The target is a DUF4221 family protein from Parabacteroides merdae.

Target sequence: MKYRRRNFFSLHSDVLQLKSYYLSSSVQVGAKHILIGYNHKEHALDCIDLLEKKIIQIPLQTSGPNAITRLTGIFAYQKDSIWVADESESVFLIDPKGNVLKRIQIRNSLQEDEELIINTNHAMSTIRLYYNALHQSLLCTVKDRSVSPPRFKVKEIFLEENQKVKTFNLSPSIAEPDISKGYANMSEPNVNFRDDYILYNYPIESHLYKIDLNTGSGKMYKADSDYTFQ

Starting binder sequence: GVKKMTFEELLDFIENNPDGLLDPEFEVYLRINDDGSYVIALYYDGDIIYAVEVDSEEALEVFLKVQRLKNIARSRR

In silico complex, binder last:
């Protein structure tokens, strides 16, 4: 291993400290590639535009009606602005100066017994959100406790249509023999969002499920099978 | 001058020292030089270990890898 001694006492805004971000994103918008890190110490977004070779820091508001609490997500880039989520389950569209252009309270789009799925990874909690640019919508996974055992759903919240909500049920398969104890002990499903569909699977099963976001049609694939997908 | 390393040597060093990503003395910086090139610089206790000129794709790869490996190192405790 080779190295040289260098004294690097002061870091400038033209440098990103890559280890400092518990929450980060890389975003491609057309030809632009933007790296974004949440600087929790300064309550700001550290951003680098890899095409323009420019580093900026976007301060987040700490007071007033548009105050942003600790971030739980950085999930989309819309033109020159960034969608973020915070611990209050609000999402904000923030311009490069830190102005809040839009604010949405996700709770308002959920039923009373529905709760957002929080992905906790080592001391930090994040909310799994997906921005669907084709629909101008936000997708999230919820646990519905109105029944026992709870059900899991995806909510699609349309940003340009008065926050109209579309709901997709993440039903588990019953194609295997009925093992009711297994289903009673199921963990949350793994959910992956794409612009045209949702993929999900339950950890205890070998099945992969696909829901078409435009038609609502579902398909099931067996992980250990070479059969034609249904 | 600073001893330069290849991009592959940089990735190998980071991958072989995942617990170092949790050490507060180990620092990884991405910098833009005046000529528009990127540099990834690795420091330990204020001393530079390596510096690598990279392109934008390599800078992206290092960014993503540091985040991923840091998460893995935390999970092992």

All structures and binding effects described here are computational predictions, with no experimental measurement behind them.

With L30W and I49D, the binder is predicted to be a far weaker hit than the starting design, the initial baseline. Binder L30, in the first strand, pairs its backbone with target L16 and rests its side chain on target L18 and I48, while binder I49 has no lasting contact. The candidate cannot be reliably placed on the target. Tryptophan may crowd the strand pairing, or aspartate may disturb the binder's fold. Neither mutation is kept.

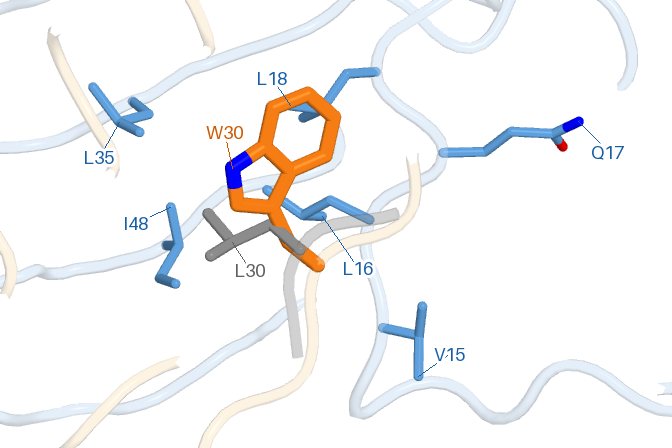
L30W is overlaid on the baseline pose near target L16, L18 and I48, with the old side chain gray, the new one orange and target residues blue. In every panel, a dashed line is a polar contact in that particular model; the text goes by what most predictions agree on, which may be fewer bonds.

The predicted affinity for Y38F is improved. In the binder's second strand, Y38 touches target L50 and hydrogen-bonds to its backbone. Removing the hydroxyl gives up that bond, but the ring now lies against target I48, L50 and K53. This patch seems to reward nonpolar contact, which even the hydrocarbon stem of a lysine can supply. Y38F enters the baseline.

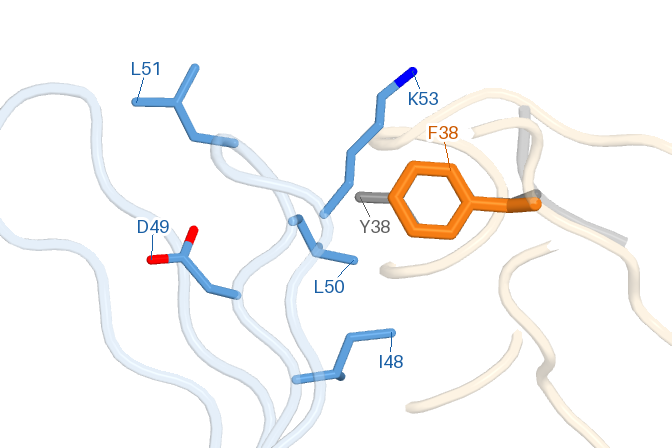
Y38F is shown with target I48, L50 and K53.

In the candidate carrying F26L, V62Y, F63M and R74M, the modelled hold on the target is far weaker. In the baseline, the backbone of binder F26 bonds to target K19. Along the binder's third helix, V62 grazes target L18, F63 covers target L18, S24 and L35, and R74 reaches target N121 and H122. No dependable pose emerges for the candidate. Losing the F63 ring or forcing in a tyrosine beside it could be responsible, but the effects cannot be separated. The baseline stands.

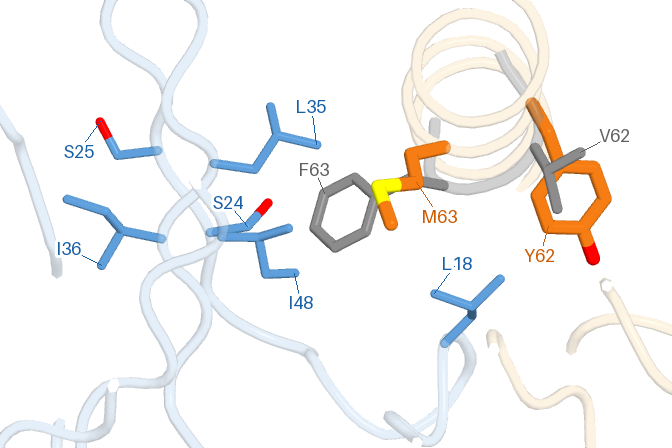
F63M and V62Y are shown with target L18, S24, L35 and I48.

For E25D, Y29S, D47G and F63S, predicted binding is sharply down. Serine at binder position 29 only brushes the target, where tyrosine lay on target F9, V15 and Q17. Serine at 63 stays against target L18 and L35 but loses S24. Positions 25 and 47 have little or no contact in either form. Elsewhere, binder L21 releases target K19 as binder E27 picks it up. Trading aromatic rings for small polar groups plausibly strips away too much nonpolar surface, and the set is dropped.

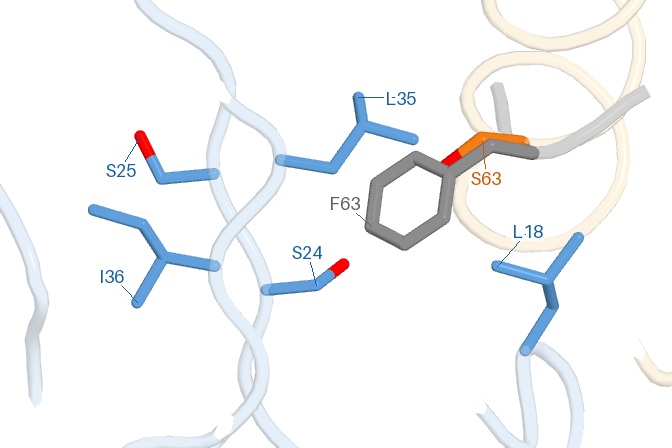
F63S is shown with target L18, S24 and L35.

The binder with S37E and I48V is a stronger predicted hit than the baseline. Binder S37, in the second strand, has no steady partner, whereas the longer, negatively charged glutamate forms a salt bridge with target K53. Binder position 48 makes no stable contact before or after. Binder S56 also gains a hydrogen bond to the backbone of target L50, while binder G36 loses its bond to target K53. The charge pair is the likeliest source of the gain, though it is not tested alone. Both mutations are carried forward.

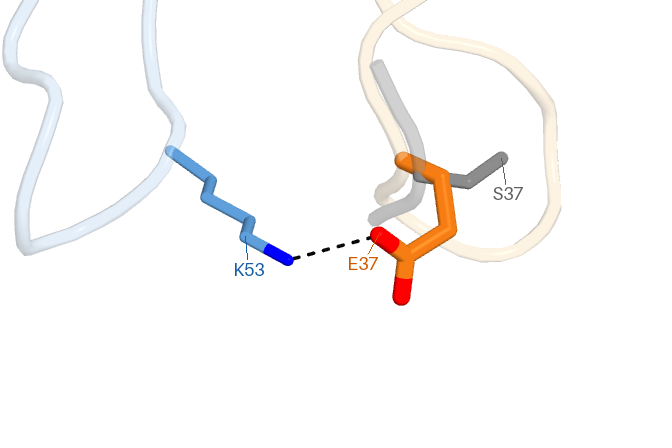
S37E is shown with target K53.

Computed affinity for F63V is severely compromised. In the current baseline, binder F63 spans target L18, Y21, S24, L35 and I48. Valine reaches only L18 and L35, and the binder shifts on the target. Since this mutation comes alone, it shows that the position matters: a small hydrophobic group apparently cannot fill the space the ring occupies. That also fits the earlier candidates with methionine or serine here. F63 stays.

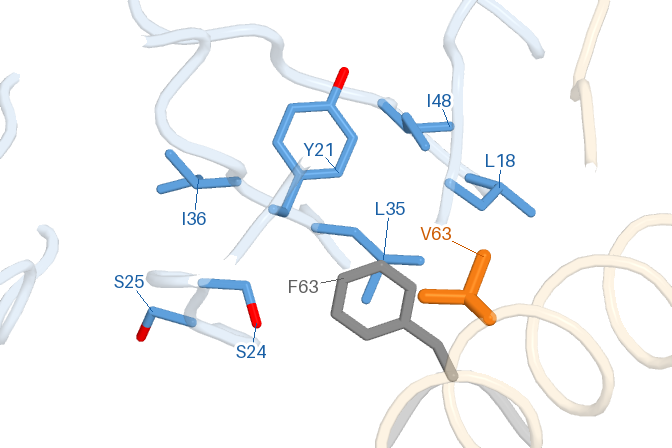
F63V is shown with target L18, Y21, S24, L35 and I48.

In the D47E and L64F candidate, the hold on the target is predicted to be stronger. Binder L64, in the third helix, only skims target S26, while phenylalanine settles against both S26 and L35. Binder position 47 remains without a steady contact. Nearby, binder Q67 trades its hydrogen bond to the backbone of target L18 for one to S24. The larger ring probably extends the nonpolar cover beside F63, although D47E may contribute indirectly. Both join the baseline.

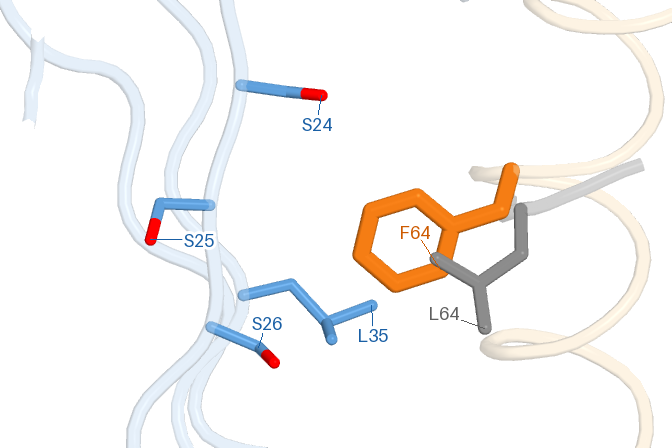
L64F is shown with target S26 and L35.

The call for L30I, I40R, L60A and F64Y is that predicted binding falls steeply. In the baseline, binder L30 and, marginally, I40 meet target L18. Binder L60 lies on target L35 and L50, and F64 on target S26 and L35. The candidate has no trustworthy pose. It brings a charge and a hydroxyl toward largely nonpolar surfaces, shortens one leucine and reshapes another, and any of these could be costly. None is retained.

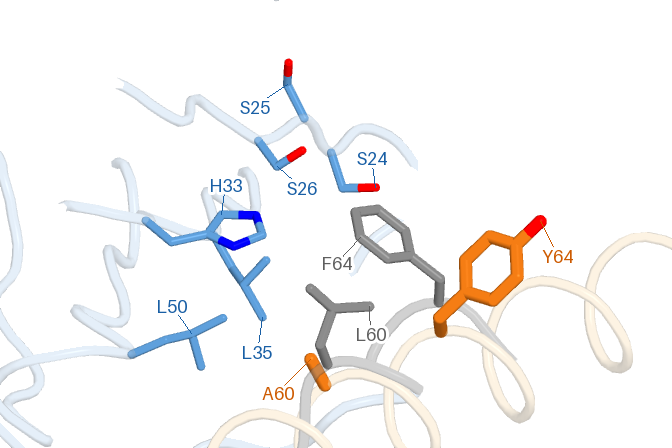
F64Y and L60A are overlaid on the baseline pose near target S26, L35 and L50.

With L21E and P24W, the binder is expected to be a weaker hit than the baseline. Binder L21, in the second helix, leans on target K19 and bonds to it through the backbone, while P24, in the following loop, just grazes that lysine. Neither replacement keeps a steady contact. Glutamate might seem a natural partner for lysine, but no salt bridge forms, suggesting that local shape matters more here than charge. The baseline is unchanged.

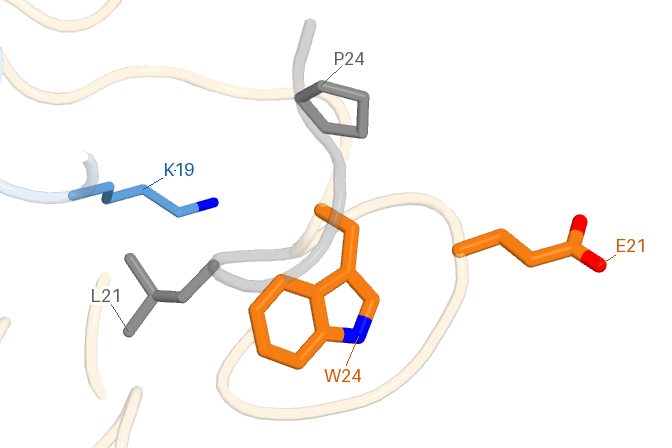
L21E and P24W are shown near target K19, with the old binder overlaid on the new pose.

Predicted affinity for S75A is essentially unaltered. Near the end of the binder's third helix, neither serine nor alanine has a persistent target contact in this comparison, so the hydroxyl appears to matter little. The mutation is not adopted.

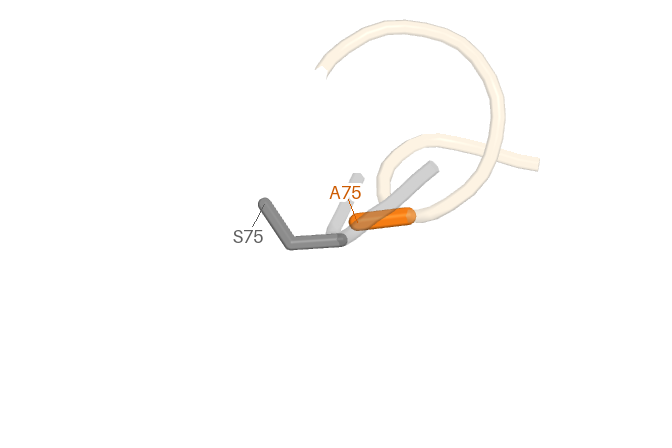
S75A is shown with no target residue close enough to be drawn.

In the L30G and R31Y candidate, the computed hold on the target is much weaker. Glycine at binder position 30 preserves the backbone pairing with target L16 but has no side chain to meet target L18 and I48. Tyrosine at 31 keeps the arginine's contact with target V15 and adds F9, while binder F38 loses target L50 and K53. Backbone pairing alone seems insufficient without the leucine's packing, though R31Y may share the cost. Both are discarded.

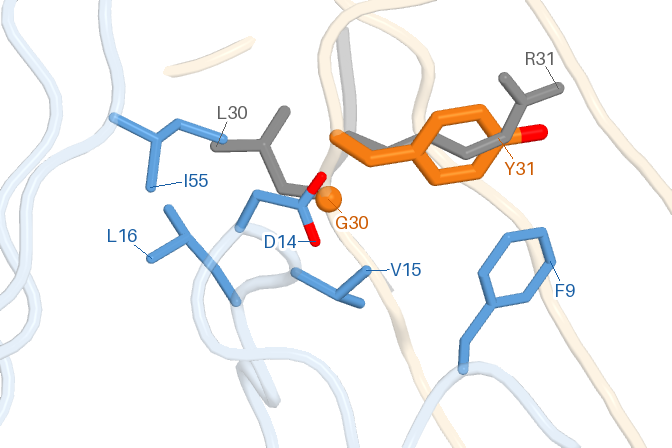
L30G and R31Y are shown near target F9, V15 and L16, with the old binder overlaid on the new pose.

For L60E, predicted binding is about flat. Like the leucine it replaces in the binder's third helix, glutamate lies against target L35 and L50, and it adds a hydrogen bond to target H33. That bond may just offset the cost of partly burying a charge. The baseline keeps L60.

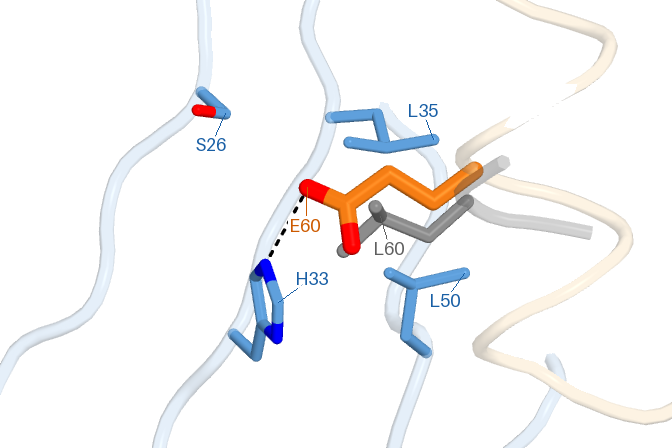
L60E is shown with target H33, L35 and L50.

The binder with E27S, R31V, F38W and Q67D is predicted to be a far weaker hit. Binder position 27 still touches target Q17, and V31 adds target F9 to V15. Tryptophan at 38 keeps the phenylalanine's partners, reaches target I55 and bonds to the backbone of target L50. The shorter D67, however, loses glutamine's hydrogen bond to target S24. The pose shifts, with binder I32 leaving target K54 and I55 and binder F63 leaving target I48. Local gains may come at the expense of overall fit, and the set is rejected.

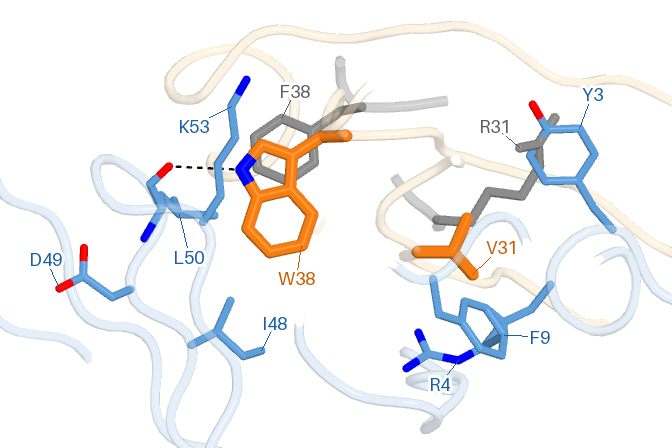
F38W and R31V are shown with target F9, I48, L50 and K53.

Modelled affinity for I32V and N71A is about the same as the baseline's. Shortening binder I32, in the first strand, preserves contact with target I55 but loses K54. Binder position 71 only brushes target H122 as either residue. Both positions appear to tolerate trimming, but neither mutation is taken up.

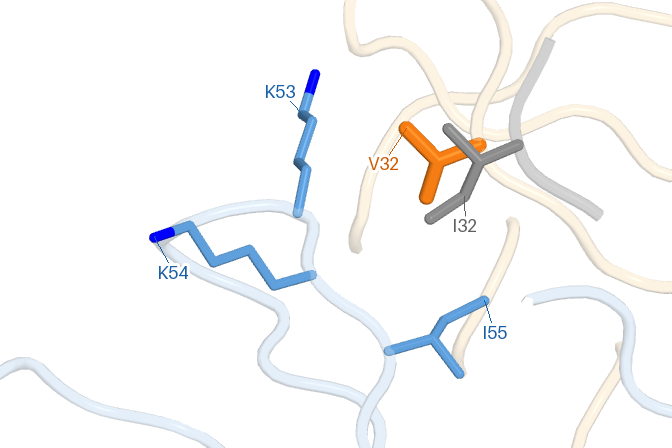
I32V is shown with target K53, K54 and I55.

In the candidate with Y29L, A59V, L60E and N71A, the predicted hold on the target is stronger. Binder L29 keeps the tyrosine's contact with target Q17 but gives up V15. In the third helix, V59 rests on target L50, which alanine hardly reached. Binder E60 bonds to target H33 and retains L35 but not L50, while A71 stays peripheral. Because L60E and N71A appeared in roughly neutral candidates, the gain may come from Y29L, from A59V, or from valine taking over L50 as glutamate engages H33. All four are kept.

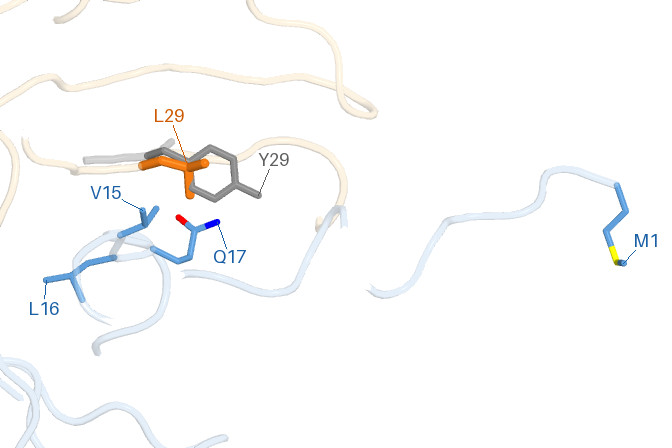
Y29L is shown with target V15, L16 and Q17.

This candidate is the best overall, with a confidently modelled interface and predicted binding far better than at the start. It carries Y29L, S37E, Y38F, D47E, I48V, A59V, L60E, L64F and N71A.

Final binder sequence: GVKKMTFEELLDFIENNPDGLLDPEFEVLLRINDDGEFVIALYYDGEVIYAVEVDSEEVEEVFFKVQRLKAIARSRR

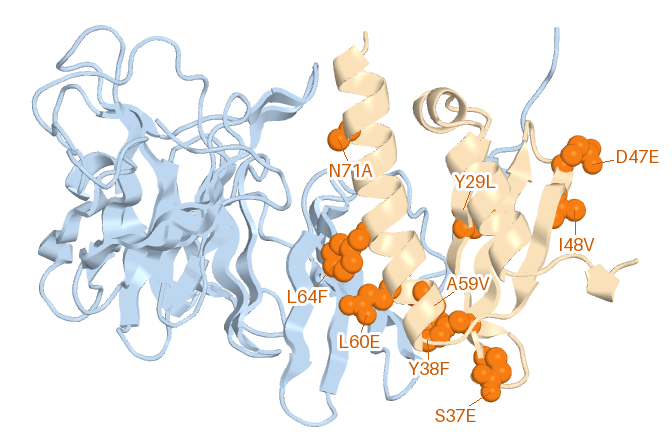
The final complex shows the target in pale blue and the binder in pale orange, with side chains that differ from the start as orange spheres.

For this target, the predictions favor backbone pairing of binder V28 and L30 with target L18 and L16, backed by close nonpolar packing. The clearest side-chain preferences are phenylalanine at binder position 63, over target Y21, S24, L35 and I48, and phenylalanine rather than tyrosine at 38, against target I48, L50 and K53. Evidence from combined mutations supports leucine at binder positions 21 and 30, valine at 59 and phenylalanine at 64. It also supports glutamate at 37, facing target K53, and glutamine at 67, facing target S24. Binder position 60 accepts leucine or glutamate, and 32, 71 and 75 seem to tolerate smaller residues.

The predictions argue against shrinking binder F63 and, less directly, against replacing L30, enlarging F38 or giving up the packing on target K19 in exchange for an opposite charge.